The target is cilia- and flagella-associated protein 36 from Chloropicon, possibly a single domain of it.

Target sequence: MSGTIIEDVAEFLFEDEAFGNSLETFAKENCGVFTDSDEHKLEYTELYQKYQGLFEEKLESFLSTKNYTSDQFMQACQEAAEKGDEEDMNGAFLNFLLALVDYTTFVQMMKEAAGVE

Starting minibinder: MKRTSIRQYLFQRAPDKSDDVFQRLFKLFIKIRRKYRIARRAARRGGGGRDAAFTFRMDLREIRSEFSQNPELRKALKALRKFYERRFARKEE

Co-folded model of the target and the binder:
């Protein structure tokens, strides 16, 4: 499948209300263990694993509605990463996706929800 | 051959950008997502599609001036502008 897969995923990430609400709810319900400390508690890792499952579930569900397989999506991501073209939209969207799933970004998101950053 | 899952692919790969770049990309994503959804709702009401697209482009220009010193963010904003202009031009079904 072409670069359309990544464009469709980007539109989902930027537009879908239910997706955004799920992330916001996760942060509100779980941010209480996060503090303004540099210490990374064991609970952060446990919650990050739950966040991974939530994100994966929402993304897989969306791909299914478009009749895309997970393999097609991952192949499109690999192709975008290998291109490295600065003006390639798929590379830029892959970077947004990777930012959403990055551990340090996750911790920052949770600290902001808790009001400690 | 063992199949790689989306979780393994996305969450267990080594980062290829610094934490600062990723955190800034995330903040940019949140800000743009908020503006994009407002523009999309306005466009769906009919009659307002061109005005919504214009407003969103102005919002992106304001955001771009805020992040213009960072080459990685400038590239991301350029790609987003092209993406959204195409989506609004397709009259959004």
């Amino acid at each position: 499948m072409s670069g359309t897969i990544i464009e469709d995923v980007a539109e989902f990430l930027f537009e879908d209300e239910a997706f955004g609400n799920s992330l916001e709810t996760f942060a509100k319900e779980n941010c209480g263990v996060f503090t303004d400390s540099d210490e990374h508690k064991l609970e952060y890792t446990e919650l990050y694993q739950k966040y991974q499952g939530l994100f994966e579930e929402k993304l897989e569900s969306f791909l299914s509605t478009k009749n895309y397989t997970s393999d097609q999506f991952m192949q499109a991501c690999q192709e975008a990463a290998e291109k490295g073209d600065e003006e390639d939209m798929n590379g830029a969207f892959l970077n947004f996706l990777l930012a959403l799933v990055d551990y340090t970004t996750f911790v920052q998101m949770m600290k902001e929800a808790a009001g400690v950053e | 051959m063992k199949r790689t899952s989306i979780r393994q692919y996305l969450f267990q790969r080594a980062p290829d950008k610094s934490d600062d770049v990723f955190q800034r990309l995330f903040k940019l994503f949140i800000k743009i997502r908020r503006k994009y959804r407002i523009a999309r709702r306005a466009a769906r009401r009919g009659g307002g599609g061109r005005d919504a697209a214009f407003t969103f482009r102005m919002d992106l220009r304001e955001i771009r001036s805020e992040f213009s010193q960072n080459p990685e963010l400038r590239k991301a904003l350029k790609a987003l502008r092209k993406f959204y202009e195409r989506r609004f031009a397709r009259k959004e079904e």

Every structure and effect on binding described here is a computer prediction rather than a measurement.

## Y9R and F26T

Can polar residues replace two aromatics? Y9, in the binder's first helix, lies against target M74 and C77, while F26, in the second, covers target L100, T105 and M109. With Y9R and F26T, the mutant is predicted to bind far worse. It has no reliable pose to inspect, though lost hydrophobic contact is a plausible cause.

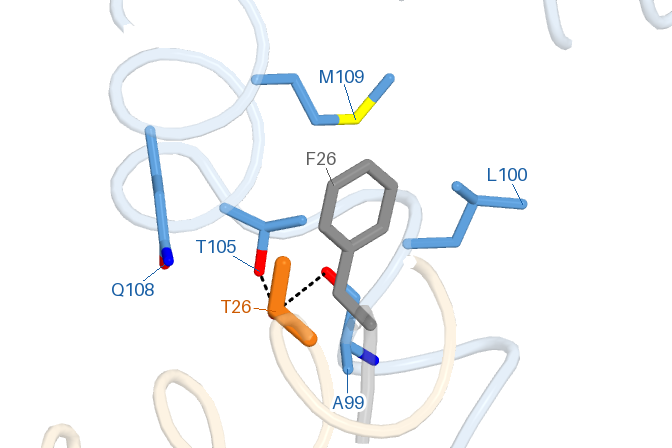
F26T near target L100, T105 and M109, with the old side chain gray, the new one orange and target residues blue. Throughout, dashed lines are the polar contacts of just the one model drawn; a bond that most other predictions lack is treated as absent in the text.

## K35A and L80M

What do K35A and L80M do? K35, in the second helix, has no lasting target contact, and L80, in the fourth, meets target F14, F93 and F96. Predicted binding improves, making this the new baseline. A35 stays clear of the target, M80 keeps the same partners, and binder Y36 and Y84 gain hydrogen bonds to target E15. Flexible methionine may fit the rings better, but neither change is tested alone.

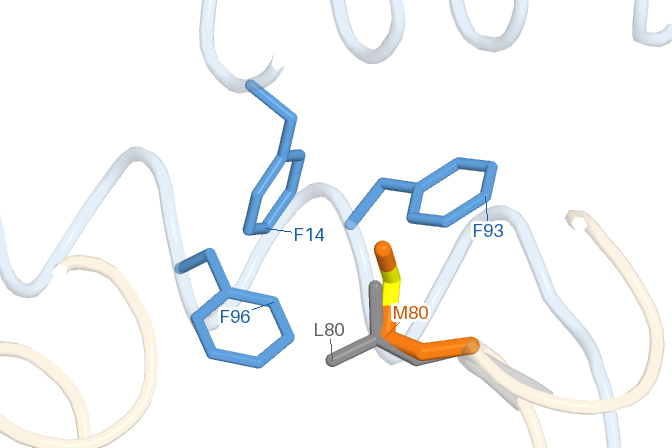
L80M among target F14, F93 and F96.

## I6Q, Y9W and Q23I

How about I6Q, Y9W and Q23I together? I6, in the first helix, touches target E56, S70, F73 and M74, Y9 sits by M74 and C77, and second-helix Q23 meets target Q108. Predicted binding is about the same, so the baseline stays. Q6 only grazes E56, but W9 reaches target L59, F73 and M74, and I23 adds target T104. The larger ring may cover for the missing isoleucine.

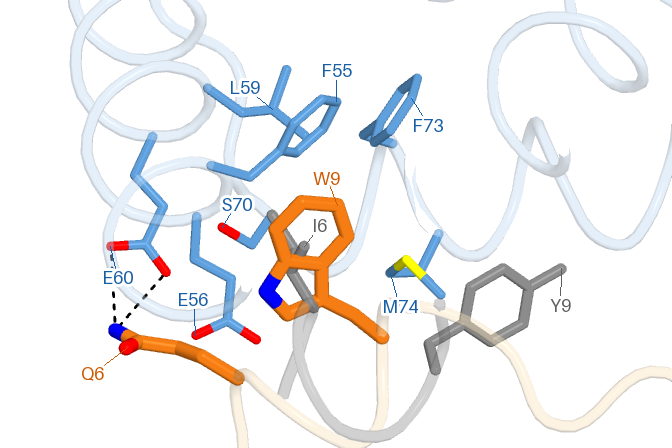
I6Q and Y9W near target E56, L59, F73 and M74.

## F26Y and F29V

What follows from F26Y and F29V? Both rings sit in the second helix and share target L100, with F29 also reaching target L13, F14 and F96. The mutant is predicted to bind far worse. Neither new residue touches L100, and V29 loses L13 too. Valine is probably too short to fill this hydrophobic patch, although the tyrosine may share the blame.

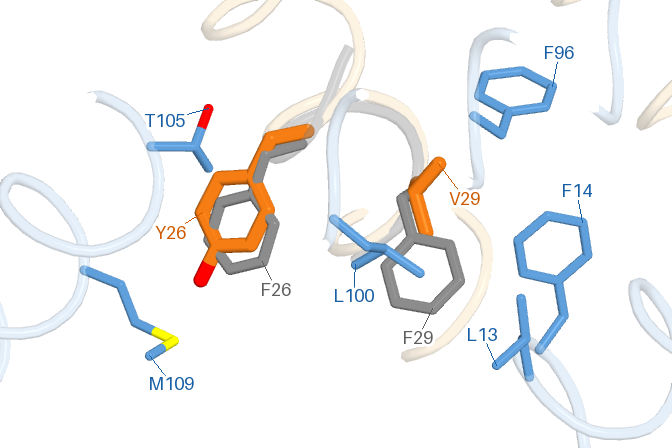
F26Y and F29V near target L13, F14, F96 and L100.

## K17S, F22H and R33K

How does the binder take K17S, F22H and R33K? Loop residue K17 touches target N95. In the second helix, F22 lies on target L98, A99 and D102, and R33 hydrogen-bonds to the target backbone at L13 and D16. Predicted binding is much worse. S17 falls out of contact, H22 keeps only A99, and K33 bonds to the backbone of target F14 instead. Lysine cannot mimic arginine's branched tip, but any of these losses could matter.

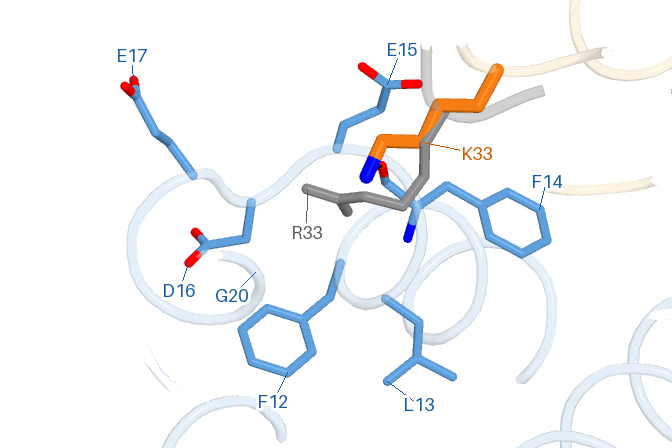
R33K beside target L13, F14 and D16.

## D19E, K78V and Y84W

Do D19E, K78V and Y84W make a difference? Second-helix D19 touches target T104, close to the like-charged D102. In the fourth helix, K78 has no stable partner and Y84 hydrogen-bonds to target E15. Predicted binding hardly moves, and the baseline stands. E19 keeps T104, V78 brushes target E87, and W84 rests on target F14 and E15. Its broad ring may make up for the lost hydrogen bond.

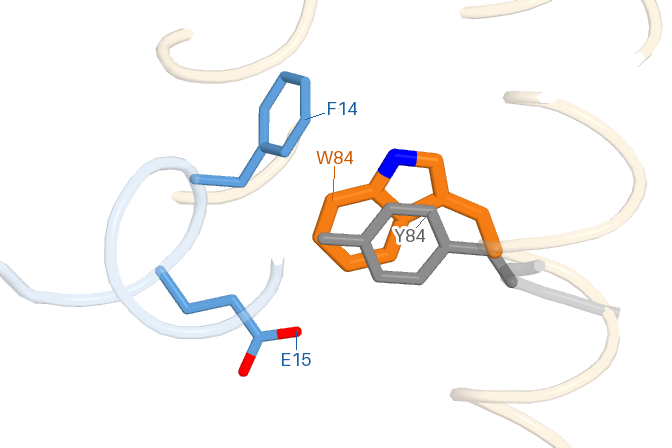
Y84W against target F14 and E15.

## K27E and R86I

What happens with K27E and R86I? K27, in the second helix, skims target E112, and R86, in the fourth, forms a salt bridge with target E7. This mutant is predicted to bind worse. I86 loses touch with the target, and E27 barely reaches target Q108. Both changes make the binder more negative, which likely suits this acidic surface poorly.

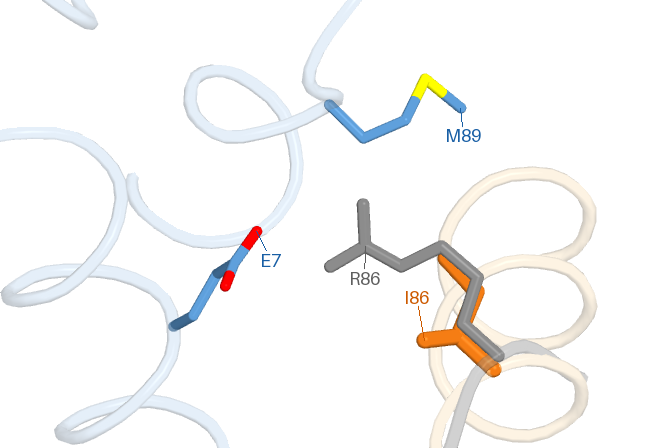
R86I near target E7 and M89.

## M1F, K17R and F83Y

What comes of M1F, K17R and F83Y? The binder's N-terminal M1 has no steady partner, K17 touches target N95, and fourth-helix F83 lies against target E7, E11 and F93. The mutant is predicted to bind better and becomes the baseline. F1 remains unengaged, R17 hydrogen-bonds to N95, and Y83 hydrogen-bonds to E7 and E11, though binder R86 loses its salt bridge. Tyrosine plausibly helps by keeping the ring while offering the glutamates a hydroxyl.

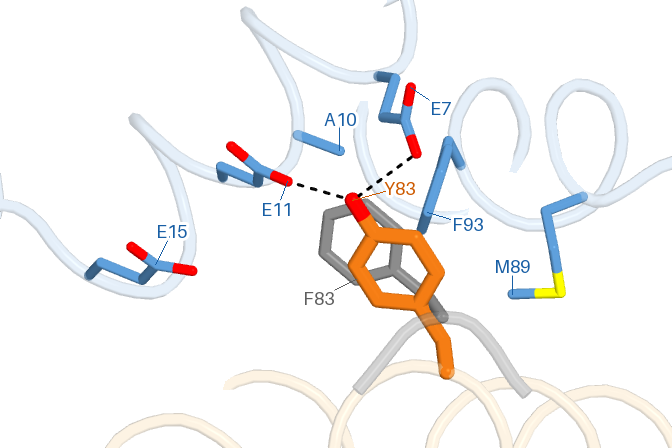
F83Y beside target E7, E11, M89 and F93.

## Y9N and L25R

Is there room for Y9N and L25R? Y9 rests on target M74 and C77, and L25, in the second helix, on target N95, F96 and A99. Predicted binding falls sharply. No dependable pose emerges, so the reason is a guess: asparagine offers little greasy surface, and arginine brings a charge to a largely nonpolar spot.

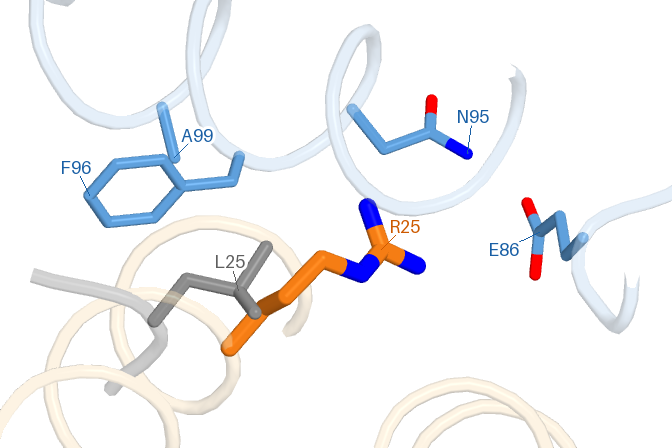
L25R near target N95, F96 and A99.

## L25M and Y84Q

What about L25M with Y84Q? L25 touches target N95, F96 and A99, while Y84 leans on and hydrogen-bonds to target E15. The pair is predicted to bind far worse. M25 keeps leucine's partners, but Q84 scarcely reaches E15, and binder Y83 shifts its hydrogen bonding from target E7 and E11 to E15. That points, without proof, to the missing ring at 84.

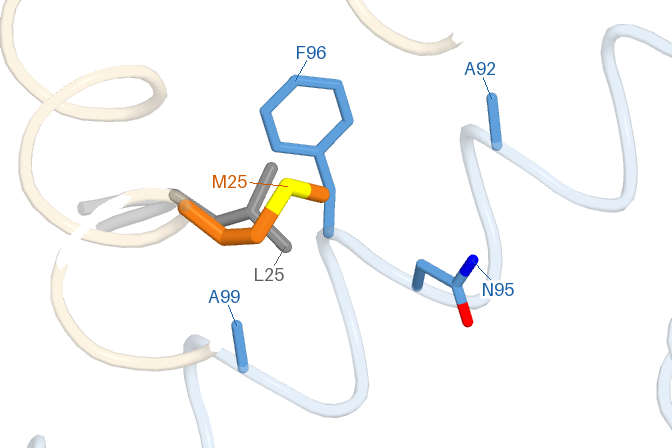
L25M against target N95, F96 and A99.

## F22L and K27R

Where do F22L and K27R lead? F22 covers target L98, A99 and D102, while K27 only grazes target Q108 and E112. Predicted binding is better, and both changes enter the baseline. L22 keeps the ring's partners, and R27 forms a salt bridge with E112. Binder F1 also settles onto target E56, L59 and E60 as I6 gives up L59, S70 and F73. The gain could come from the bridge, the repacking or both.

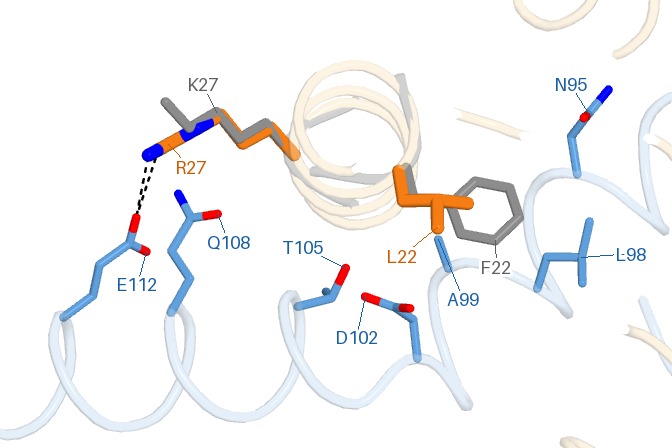
F22L and K27R near target L98, A99, D102 and E112.

## F11L, E72K and Y84F

How do F11L, E72K and Y84F fare? First-helix F11 now touches target L98, fourth-helix E72 skims target E86, and Y84 meets target F14 and hydrogen-bonds to E15. The mutant is predicted to bind worse. L11 keeps L98 and K72 forms a salt bridge with E86, but F84 leaves E15 for target E11 and F14. Losing E15 may outweigh the new charge pair.

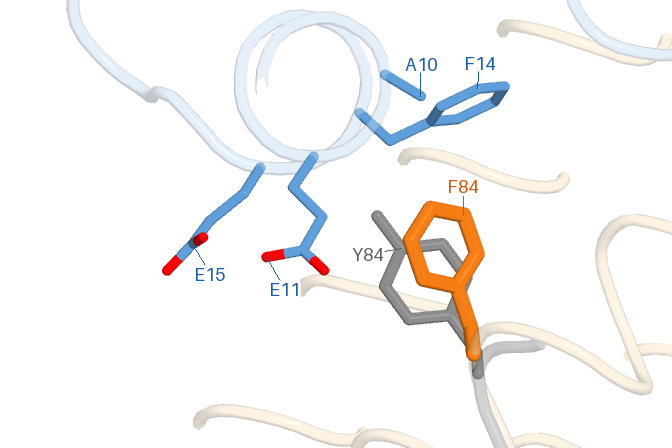
Y84F near target E11, F14 and E15.

## R27L and Y36W

Can R27L and Y36W replace two polar links? R27 pairs with target E112, and Y36, in the second helix, hydrogen-bonds to target E15. The prediction is for far worse binding. L27 makes no lasting contact, W36 touches E15 without bonding to it, and binder F1 slips from its site. The glutamates probably favor the charge and hydroxyl that were removed.

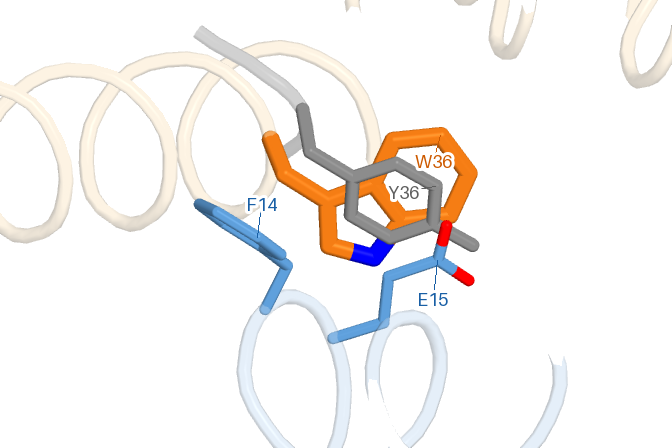
Y36W beside target F14 and E15.

## E72K and Y84F

What do E72K and Y84F do without F11L? In the baseline, E72 barely meets target E86, and Y84 contacts target F14 and E15. They are predicted to bind far worse than the baseline. K72 again bridges to E86, F84 again loses E15, and binder F1 is displaced. F11L seems to have softened the earlier loss, for reasons its own contacts don't reveal.

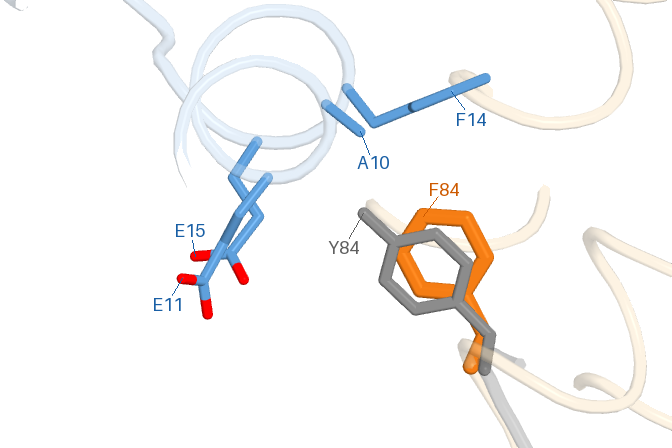
Y84F near target F14 and E15.

## R7I and A79L

Does greasier packing from R7I and A79L matter? R7, in the first helix, hydrogen-bonds to target Y48 and touches V101, while fourth-helix A79 meets target E87. Predicted binding is essentially unchanged, and neither is kept. I7 lies on target Q52, F55, E56 and V101, and L79 adds target M89. Binder I6 regains its earlier partners as F1 lets go, suggesting this end has comparable alternative arrangements.

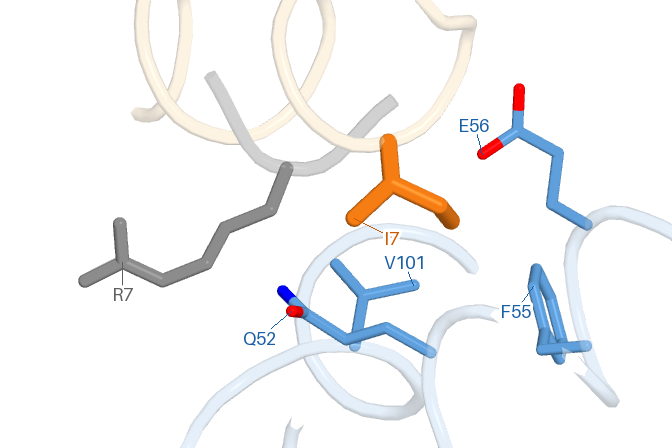
R7I near target Q52, F55, E56 and V101, with the old binder laid onto the new pose.

## Q23Y and Y83N

What if Q23Y adds a tyrosine while Y83N removes one? Q23 touches target Q108, and Y83 contacts target E7, E11 and M89, hydrogen-bonding to E11. Predicted binding drops steeply. Y23 gains a hydrogen bond to target E112, but N83 keeps only M89, and binder F1 comes loose. Asparagine is probably too short to reach the glutamates.

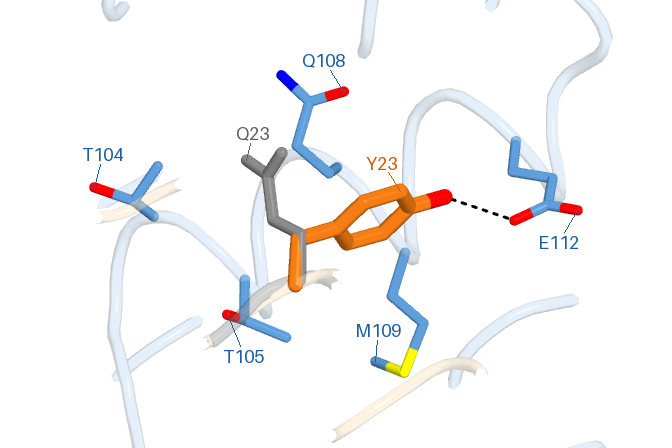
Q23Y near target Q108 and E112.

## F26L and A79L

Can leucine serve in both F26L and A79L? F26 spans target L100, T105 and M109, and A79 touches target E87. The mutant is predicted to bind about as well, leaving the baseline in place. L26 keeps only T105, L79 moves to target M89, and binder M80 and Y83 pick up target F93. The ring at 26 looks dispensable here, perhaps because packing elsewhere compensates.

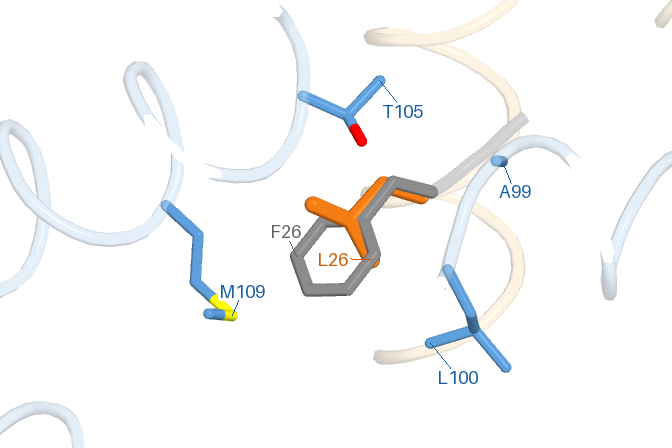
F26L near target L100, T105 and M109.

## R37Y and A76Y

How do the tyrosines of R37Y and A76Y fit? Second-helix R37 barely reaches target E17, and fourth-helix A76 sits against target F96. Binding is predicted to be worse. Y37 hydrogen-bonds to E17 and Y76 spreads over target A92, N95 and F96, but binder I32 loses F96 and Y83 loses target E11. The bulk at 76 may nudge established contacts apart.

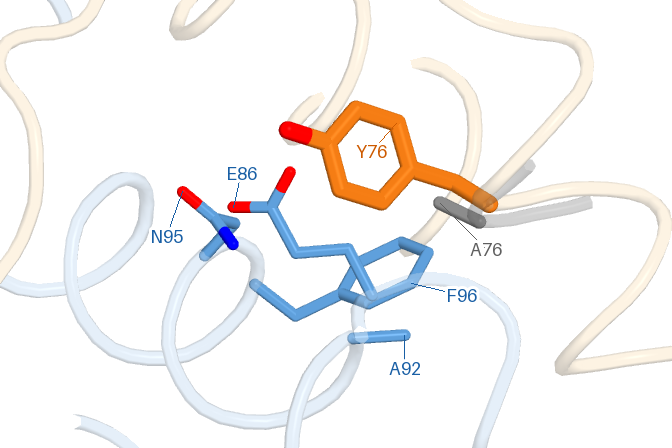
A76Y against target A92, N95 and F96.

## I6P and L25P

What do I6P and L25P do to the helices? I6 touches target E56, M74 and L97, and L25 touches target N95 and F96. The mutant is predicted to bind far worse, and its placement is uncertain. Proline lacks the backbone hydrogen a helix needs, so it likely distorts these binding helices.

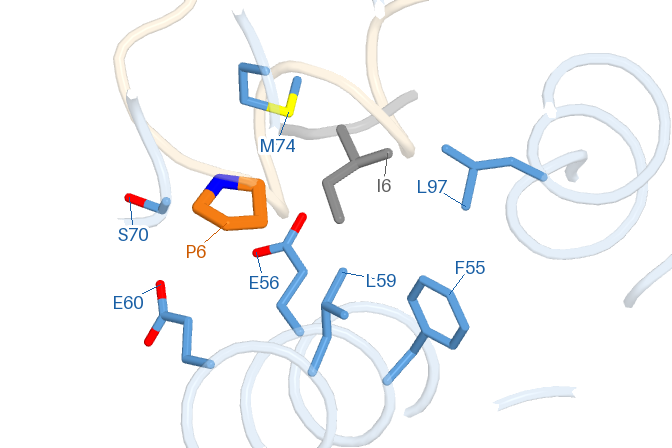
I6P near target E56, M74 and L97, with the mutant laid onto the earlier design's pose.

## What the target wants

The best design carries M1F, K17R, F22L, K27R, K35A, L80M and F83Y. It is predicted to bind far better than the start, with a confidently modelled interface.

Final sequence: FKRTSIRQYLFQRAPDRSDDVLQRLFRLFIKIRRAYRIARRAARRGGGGRDAAFTFRMDLREIRSEFSQNPELRKALKAMRKYYERRFARKEE

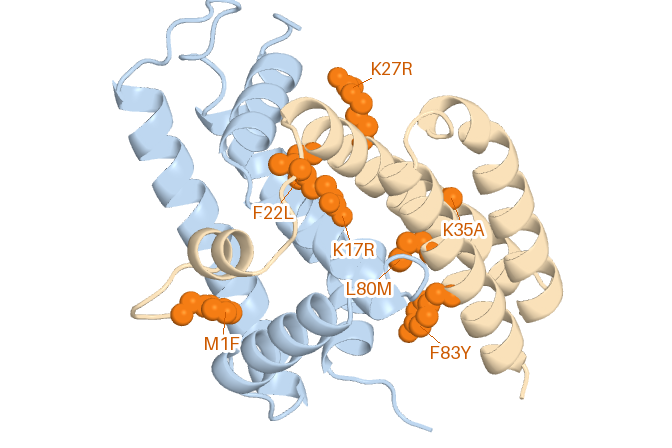
The final complex, with the target pale blue, the binder pale orange and side chains that differ from the start as orange spheres.

Most changes came in groups, so single-position lessons are inferences. The predictions favor a hydrophobic center, with binder L22, L25, F26, F29 and M80 covering target F14, F96, L98, A99 and L100. Leucine can serve at 22 and apparently 26, and small A76 sits well against F96. Around target M74, they favor an aromatic at binder position 9, with more freedom at 1, 6 and 7.

On the acidic rim, the predictions favor hydrogen-bond donors and positive charge: binder Y36, Y83 and Y84 facing target E11 and E15, R27 facing E112, and R33 reaching the target backbone. Tryptophan, which still touches E15, appears tolerable at 84. They disfavor shrinking the central side chains to small or polar ones, abandoning those glutamates, adding negative charge, crowding position 76 and putting proline in the binding helices.